# Designing an antibody Fv against a bacterial cytosolic protein

The target is a bacterial cytosolic protein, or possibly one domain of it. Its binding site is mostly helical, mixing lysines and arginines with histidines, asparagines and small alanine patches.

Target sequence: MMSGTHKHRKNIVNRLARIEGHVRAVKQMAQEDRDCGDLLIQLAAIRSALDNCGKLILKDHLEGCVMEAVRNSDEAVVVKLNEAIDKYIK

Starting Fv: VH: QITLKESGPTLVKPTQTLTLTCTFSGFSLRDLAIILSWIRQPPGKALEWLASIDFVDLTYNNPSLKSRLTVTKDTSKNQVVLTMTNMDPVDTATYYCARGNDFGDDFHGFDIWGQGTLVTVSS VL: DIQMTQSPSSLSTSVGDRVTITCRASQDIDDELAWYQQKPGKAPKLLIYAADTLQSGVASRFSGSGSGTDFTFTISSLQPEDVATYFCQQGFEDPFTFGQGTKLEIK

This is the structural model for those sequences.
């Protein structure tokens, strides 16, 4: 398990807060019996926002791991982590 | 047919509070993915983002002005209101209301702008 | 805060010439970069968003490219009506920030 920095923490928290509010708004749309197509479009937007937030979280974690690897002179850790990112985020 | 219009005082004395209203038509703040923002431009200088309010009522303020800014909305009147306290001559600028679109937290720029209102802060 | 640095600050060239303006972000902003045109006394007009996507109703002579930290705005063949100041803007994180602008003139 790699430790990371939190240089993007404010951005991550803001994104999560918007996703939370977006889910709440779509819940209200469903309660108001809004069109199915509209609900699905909003769910797609929420899914995309979650993916983007997850990408940022992972990037923030990896930057922390890179700083640790540099201090310990272990550059192989950085290569392996970049390969893992490529496999999970296409 | 989408419009934004800024209204409020054009002359403010130092230390006073500025209140600007953005009145819009052709869309609703309950339309999903809409962000409404206040942006200013001092004469001859770069644009500076001030504050935003989004369709889920989250507000965002420029940290450099944090305690001076309040953004509120009145959905029934199609209005967003900026309040900026303790005005100073350096705050002299044209103030714009602008609409943004943000699908999936992927910001697509400010596609609709009001004409702007020049606010002069004179001591 | 993310600083946006434009180059050049001003540019004077001829009708029909290719115009290139660059914008550099102080950190990786992925593709969340917009370009605006502003004429004297007018509000900015969005030309390009997501670094390379042309806004609806904008002439095809305008284009953008780049990702990460380095972005380029191009007018393929300058027209008289393109006299304006051009700004880049990052939308990746608050505070949203703008470049200082590039003033474009025709000789």
């Amino acid at each position: 398990m790699m430790s990371g920095t939190h240089k993007h923490r404010k951005n991550i928290v803001n994104r999560l807060a918007r996703i939370e509010g977006h889910v709440r708004a779509v819940k209200q749309m469903a309660q108001e019996d809004r069109d199915c197509g509209d609900l699905l479009i909003q769910l797609a937007a929420i899914r995309s926002a979650l993916d983007n937030c997850g990408k940022l979280i992972l990037k923030d974690h990896l930057e922390g791991c890179v700083m640790e690897a540099v201090r310990n002179s272990d550059e192989a850790v950085v290569v392996k982590l970049n390969e893992a990112i490529d496999k999970y985020i296409k | 047919q989408i419009t934004l219009k800024e209204s409020g005082p054009t002359l403010v004395k130092p230390t006073q509070t500025l209140t600007l209203t953005c009145t819009f038509s052709g869309f609703s703040l309950r339309d999903l993915a809409i962000i409404l923002s206040w942006i200013r431009q001092p004469p001859g200088k770069a644009l500076e983002w001030l504050a935003s309010i989004d369709f889920v009522d989250l507000t965002y303020n420029n940290p450099s002005l944090k305690s001076r800014l309040t953004v509120t909305k009145d959905t029934s009147k199609n209005q967003v209101v900026l309040t900026m306290t303790n005005m100073d001559p350096v705050d002299t600028a044209t103030y714009y209301c602008a609409r943004g679109n943000d699908f999936g937290d992927d910001f697509h720029g400010f596609d609709i702008w009001g004409q702007g209102t020049l606010v002069t802060v004179s001591s | 805060d993310i600083q946006m640095t434009q180059s050049p600050s001003s540019l004077s060239t001829s009708v029909g010439d290719r115009v290139t303006i660059t914008c550099r972000a102080s950190q990786d902003i992925d593709d969340e970069l917009a370009w605006y045109q502003q004429k004297p006394g007018k509000a900015p007009k969005l030309l390009i968003y997501a670094a390379d996507t042309l806004q609806s109703g904008v002439a095809s002579r305008f284009s953008g490219s780049g990702s990460g930290t380095d972005f380029t705005f191009t007018i393929s063949s300058l027209q008289p009506e393109d006299v304006a100041t051009y700004f880049c803007q990052q939308g990746f994180e608050d505070p949203f920030t703008f470049g200082q602008g590039t003033k474009l003139e025709i000789k």

Structures and outcomes here are all computed, with each change judged from a predicted interface rather than measured. Binder residues are marked heavy or light, and unmarked residues belong to the target. Numbering is sequential along each chain and follows no antibody scheme. Each design is compared with the parent sequence, the best one up to that point.

## The heavy loops and light rim

The first design makes the replacements heavy L58→Q and heavy D105→L. The old leucine, in CDR-H2, rests on A17 and R18, while the CDR-H3 aspartate forms a salt bridge with R18 and touches A49. The predicted outcome is an improvement, and this becomes the parent sequence. Heavy Q58 only grazes the target, but heavy L105 lies against R15, R18, I19 and A49, its backbone hydrogen-bonding to R15. This partly nonpolar spot may suit an uncharged residue.

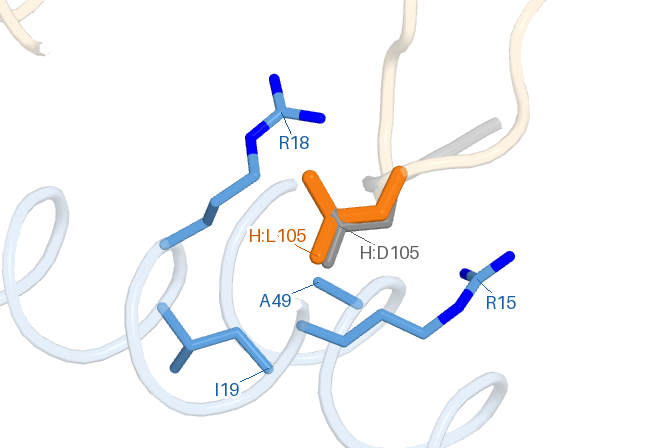
Heavy D105→L beside R15, R18, I19 and A49, with the old side chain gray, the new one orange and target residues blue. These views use one predicted model apiece and draw its polar contacts as dashes; a bond that most other predictions lack is treated as absent in the text.

Next come heavy D102→E, light D30→L, light F92→Y and light E93→D. In the parent, heavy D102 pairs with R18, light D30 skims K59, light F92 contacts H8, N11, R15 and L56, and light E93 hydrogen-bonds to N11. The set is predicted to benefit binding and is carried forward. Heavy E102 keeps the salt bridge, light L30 covers H8, L56 and K59, light Y92 hydrogen-bonds to H8, and light D93 pairs with K10. A closer fit around H8 may contribute.

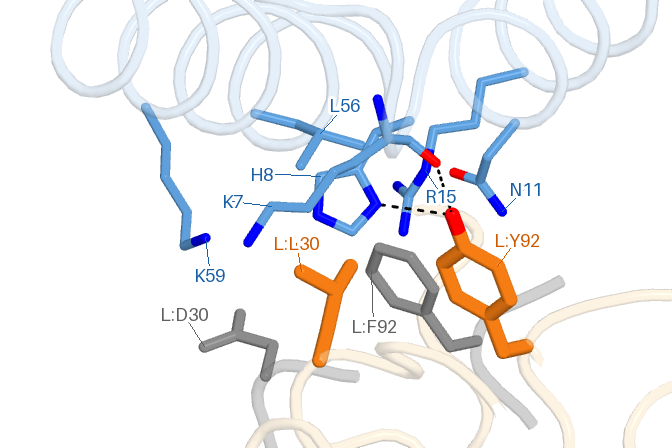
Light F92→Y and light D30→L among K7, H8, N11, R15, L56 and K59.

Heavy N101→Y and light D94→E alter CDR-H3 and CDR-L3 residues that have no lasting contact in the parent. By the model's reckoning, this variant binds about as well, and the parent stays. Heavy Y101 remains off the target and light E94 only brushes K10, N14 and R18, so neither seems to add much.

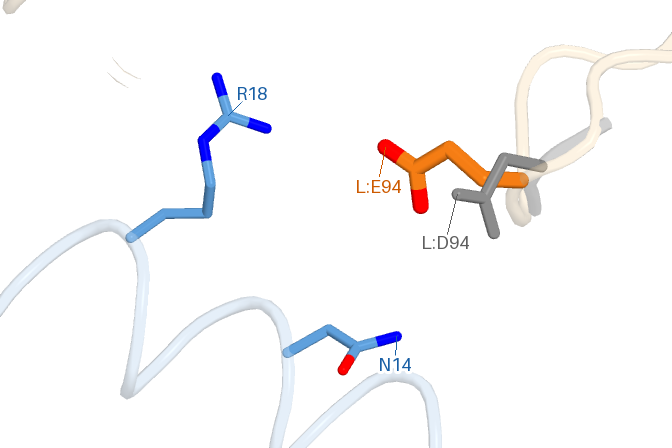
Light D94→E near N14 and R18.

Light D94→E is then combined with heavy R30→S and heavy L105→G. The old CDR-H1 arginine just reaches Q42, and the leucine lies against R15, R18, I19 and A49. These replacements are expected to raise affinity, and all are kept. Heavy S30 makes no stable contact, heavy G105 retains the backbone bond to R15, and light E94 now pairs with R18. Removing the leucine's bulk may let the loops settle differently around the arginines.

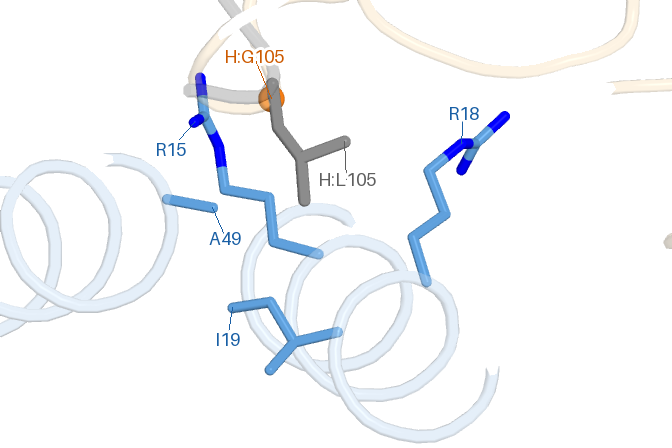
Heavy L105→G with R15, R18, I19 and A49.

## Around H8 and R18

Heavy Q58→L, heavy E102→D and light Y92→F restore starting residues. The glutamine grazes A17, R18 and G21, the glutamate pairs with R18, and the tyrosine bonds to H8 and N11. The result is a large loss in modelled binding. The pose shifts, and although heavy D102 still reaches R18, light F92 lacks the hydrogen bond to H8. The tyrosine hydroxyl may help position the Fv, though its effect is not isolated.

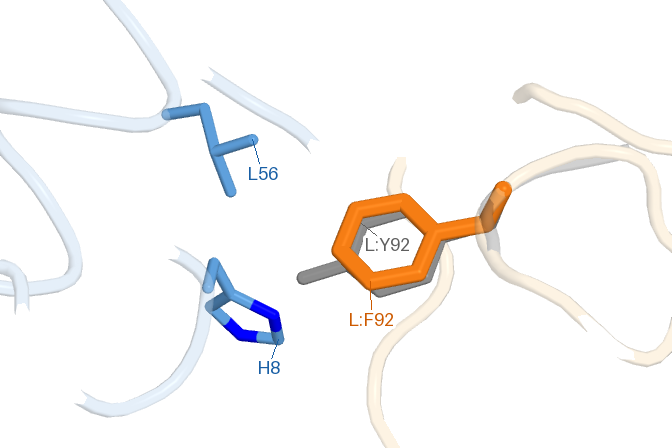
Light Y92→F beside H8 and L56, with the old binder laid onto the new pose.

Heavy Y60→W changes a ring resting on R18, and light D28→N changes a CDR-L1 residue that touches H8 and forms a salt bridge with K7. Computationally, this design binds less favorably than the parent. Heavy W60 still meets R18, but light N28 holds only H8. Losing the charge pair with K7 is a plausible cause, even though the aspartate also sits near the like-charged E63.

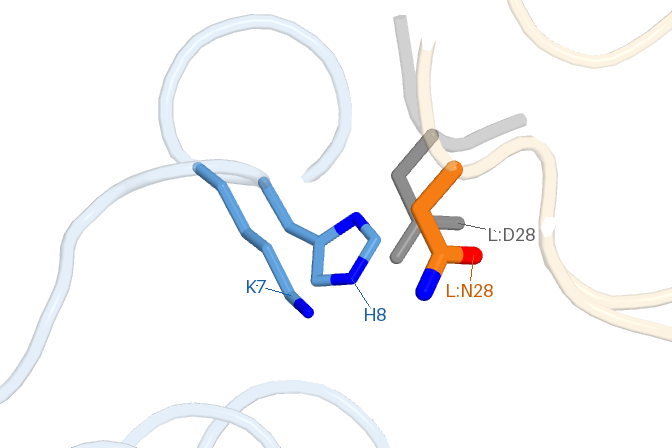
Light D28→N next to K7 and H8.

Two acids change length in heavy D106→E and light E94→D, where the parent has salt bridges to R15 and R18 respectively. The predicted outcome is essentially no change, and the parent is retained. Both new residues make only glancing contacts, which suggests that neither salt bridge is essential.

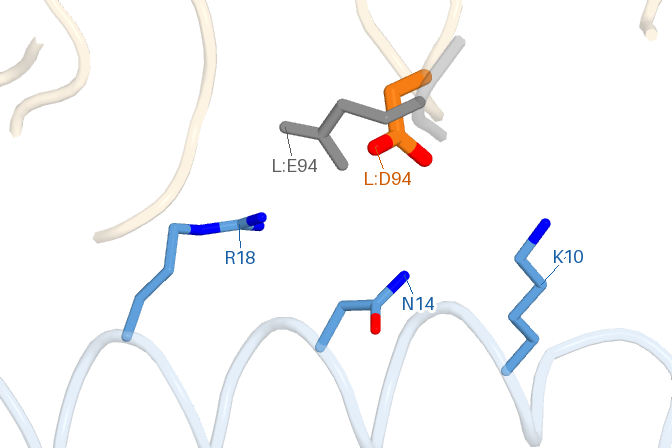
Light E94→D with K10, N14 and R18.

Another design carries heavy F55→Y, heavy G104→F and light Y92→L. The old phenylalanine leans on H22, the glycine backbone bonds to N52, and the tyrosine holds H8 and N11. The combination is predicted to be highly detrimental to binding. No reliable pose emerges, so there are no new contacts to interpret. Crowding at the glycine or loss of the tyrosine's grip could be responsible.

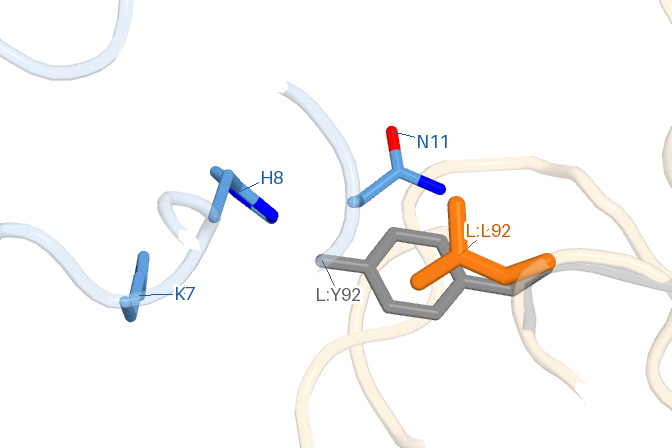
Light Y92→L near K7, H8 and N11, with the variant laid onto the earlier design's pose.

Heavy Y60→E, heavy D106→N and light D93→K change the charge of residues that contact R18, R15 and N11 respectively. The model makes this variant a much weaker binder. Heavy E60 and light K93 lose touch with the target, and heavy N106 has a hydrogen bond to R15 in place of a salt bridge. The new lysine may also be repelled by nearby K10.

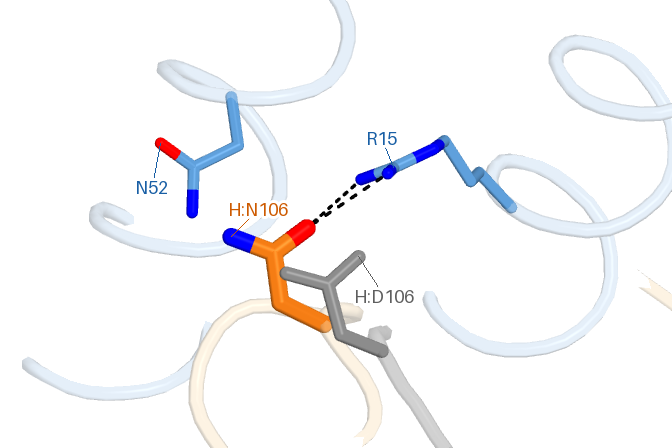
Heavy D106→N beside R15 and N52.

Heavy L32→H replaces a CDR-H1 leucine sitting on A45, while light D28→E lengthens the acid paired with K7. Together they are expected to lower affinity sharply. Heavy H32 still meets A45, but heavy F103 comes away from A45 and S48. Light E28 touches K7 and H8 without the salt bridge, so geometry may matter there as well as charge.

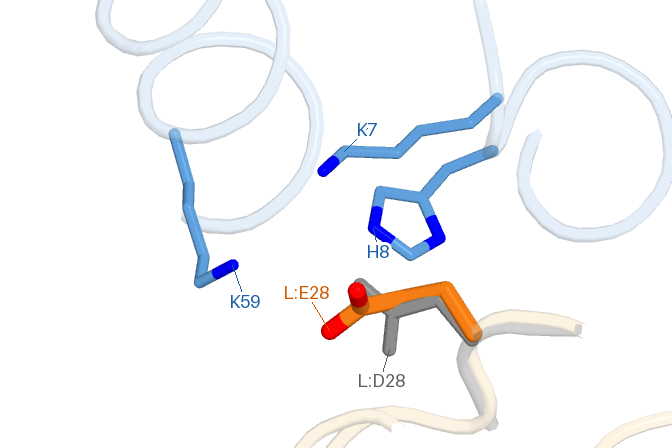
Light D28→E with K7, H8 and K59.

Heavy E102→Y and light D93→N remove the acids that engage R18 and N11. The result for predicted binding is a loss relative to the parent. Light N93 keeps the hydrogen bond to N11, whereas heavy Y102 lies against R18 with no charge to offer, and contacts at heavy V56, Y60 and F103 lapse. The missing salt bridge is a likely contributor.

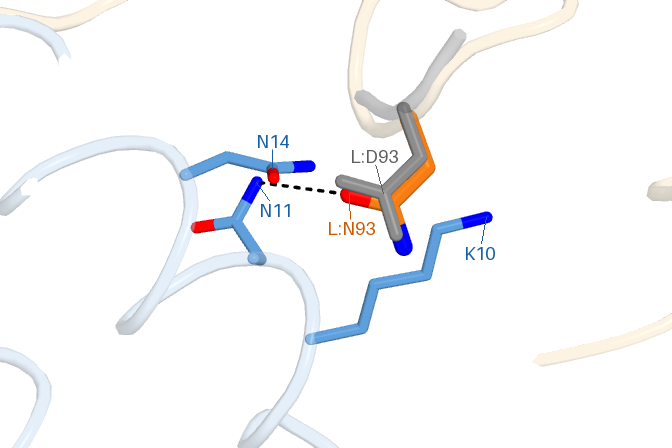
Light D93→N among K10, N11 and N14.

## The H22 and A45 surface

Heavy L32→T, heavy F55→T, heavy Y60→N and heavy G104→L come together, at positions that contact A45, H22, R18 and N52 respectively. In the computation, this design binds far less favorably. Heavy L104 reaches R18, I19, H22, I46 and A49 but gives up the backbone bond to N52, and the three smaller side chains make little or no contact. The leucine's new packing apparently cannot make up for these losses.

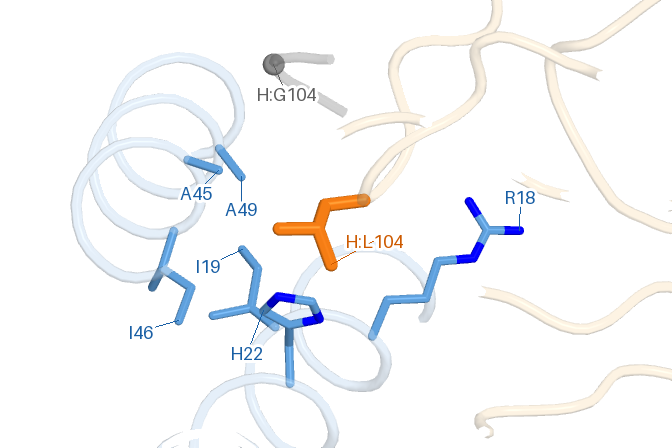
Heavy G104→L among R18, I19, H22, A45, I46 and A49, with the old binder laid onto the new pose.

The next replacements are heavy L32→I, heavy G105→D, heavy D106→P and light D28→L. The old leucine touches A45, both CDR-H3 residues engage R15, and the light aspartate pairs with K7. The predicted outcome is a steep decline, and the binder cannot be placed with confidence. Proline may distort CDR-H3, and the acids facing R15 and K7 are gone, but no contacts are available to confirm a cause.

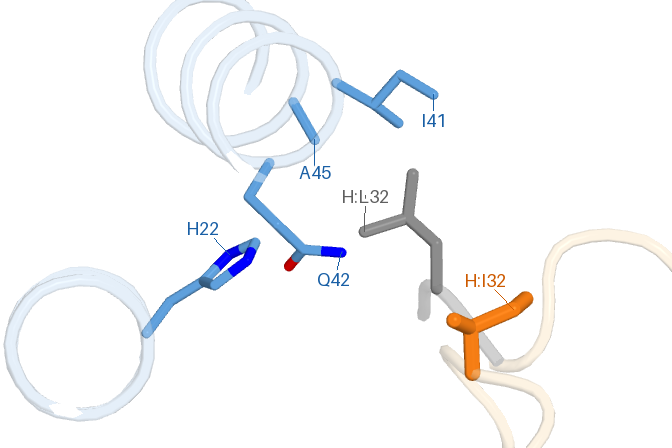
Heavy L32→I near H22, I41, Q42 and A45, with the variant laid onto the earlier design's pose.

Heavy F103→E changes the CDR-H3 ring lying on A45 and S48, and light L30→Y changes the leucine on H8 and L56. The pair is predicted to harm binding. Light Y30 keeps those contacts, reaches K59 and hydrogen-bonds to H8, but heavy E103 finds no stable partner. A carboxylate is probably a poor match for the small, uncharged patch at A45.

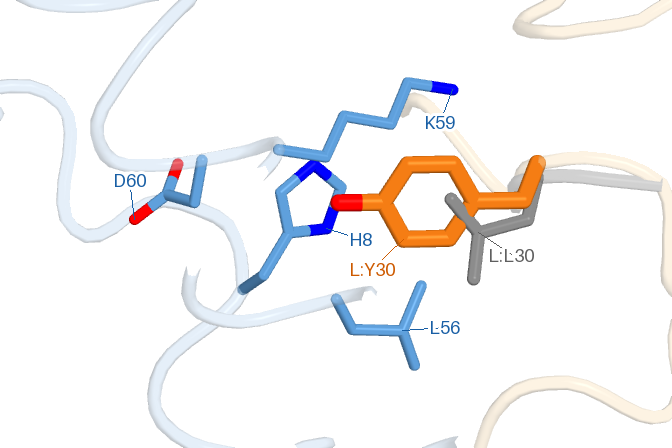
Light L30→Y with H8, L56, K59 and D60, the old binder being laid onto the new pose.

Heavy F103→E is also tried with heavy Q58→L, light L30→D and light E32→Q. Besides the contacts at A45, S48, H8 and L56, this affects the glutamine skimming A17, R18 and G21 and the light glutamate's salt bridge to R15. By the model's reckoning, the variant is far weaker. Light D30 pairs with K59, but heavy E103 is again disengaged, and heavy L58 and light Q32 hardly reach the target. Giving up nonpolar contact on both chains may explain the drop.

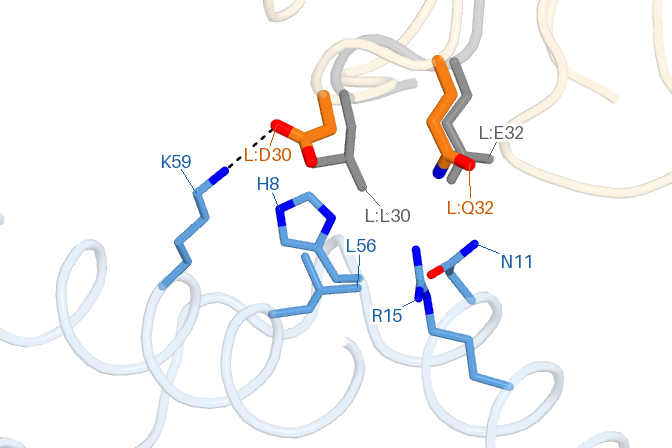
Light L30→D and light E32→Q near H8, N11, R15, L56 and K59.

## CDR-L3 and the surrounding loops

Heavy D54→M alters a CDR-H2 residue with no persistent contact in the parent, and light Y92→D removes the ring against H8 and N11. The design is expected to have lower affinity. In a shifted pose, heavy M54 meets H22, light D92 bonds only to N11, and light D28 loses K7. This again suggests that the tyrosine helps anchor the light chain.

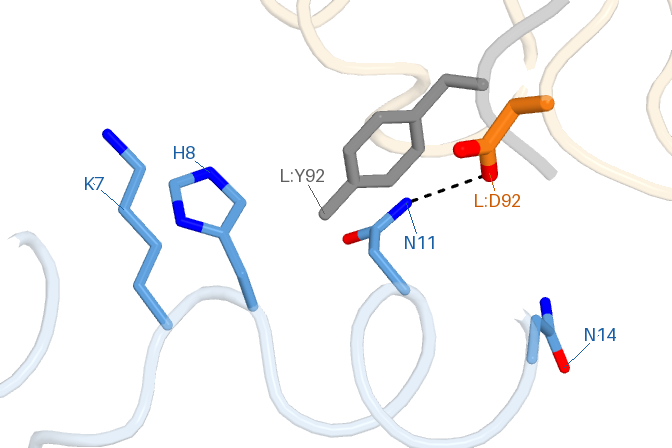
Light Y92→D beside K7, H8, N11 and N14.

Light D28→I and light D93→R replace the acids that pair with K7 and hydrogen-bond to N11. The result is a large loss in predicted binding, with no dependable pose to inspect. A more positive light chain is plausibly unsuited to a surface bearing K7 and K10.

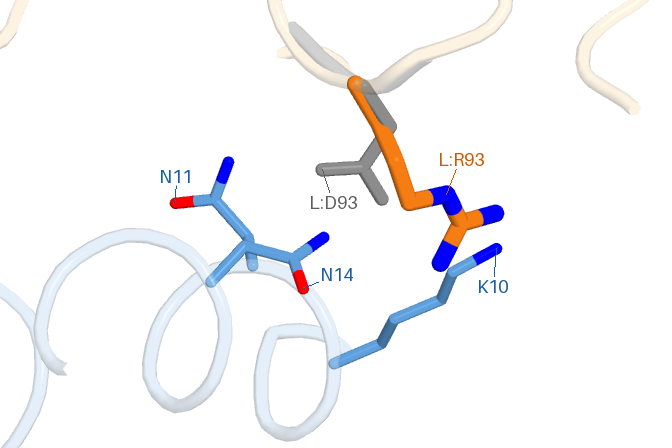
Light D93→R near K10, N11 and N14, with the variant laid onto the earlier design's pose.

Heavy F103→Y adds a hydroxyl to the ring on A45 and S48, and light E32→Q neutralizes an acid paired with R15. Computationally, this design binds more favorably than the parent, and both replacements are kept. Heavy Y103 stays on A45, while light Q32 has no lasting contact. The contacts do not explain the gain.

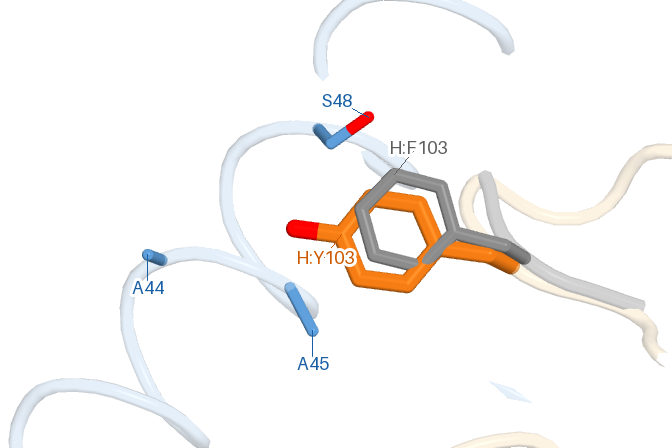
Heavy F103→Y with A44, A45 and S48.

## The whole interface

The design with heavy Y103 and light Q32 is the best overall. It is predicted to bind far better than the starting Fv, with moderate confidence in the modelled interface. It also inherits heavy S30, Q58, E102 and G105, and light L30, Y92, D93 and E94.

Its sequence: VH: QITLKESGPTLVKPTQTLTLTCTFSGFSLSDLAIILSWIRQPPGKALEWLASIDFVDQTYNNPSLKSRLTVTKDTSKNQVVLTMTNMDPVDTATYYCARGNEYGGDFHGFDIWGQGTLVTVSS VL: DIQMTQSPSSLSTSVGDRVTITCRASQDILDQLAWYQQKPGKAPKLLIYAADTLQSGVASRFSGSGSGTDFTFTISSLQPEDVATYFCQQGYDEPFTFGQGTKLEIK

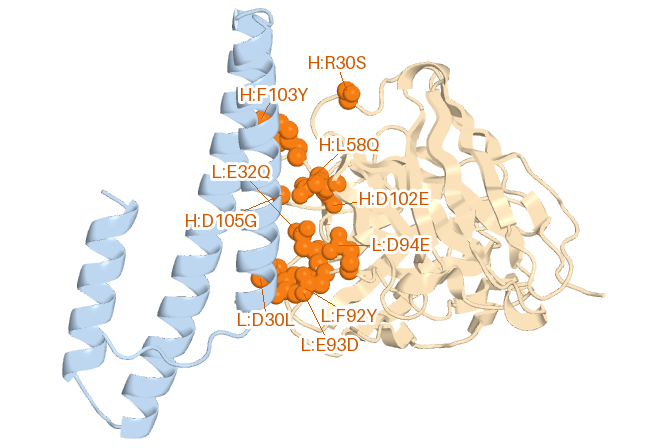
The whole complex, with the target pale blue, the binder pale orange and side chains that differ from the start as orange spheres.

Every design changes several residues, so preferences at single positions remain inferences. On the light chain, the predictions favor tyrosine at 92 against H8 and N11, leucine at 30 against H8 and L56, and aspartates at 28 and 93 facing K7 and N11.

On the heavy chain, they favor glutamate at 102 and tyrosine at 60 against R18, with glycines at 104 and 105, the former offering its backbone to N52. The surface around H22, A25 and A45 is best matched by nonpolar or aromatic side chains, namely heavy L32, F55, V56 and Y103. The salt bridges from heavy D106 to R15 and light E94 to R18 appear less critical, and light position 32 need not be acidic.

The predictions disfavor positive charge at light 93, acids at heavy 103, heavy 105 or light 30, bulk at heavy 104, and giving up light Y92 or light D28. Although the site is rich in basic residues, they favor acids at selected positions, with rings and nonpolar side chains covering the surface between them.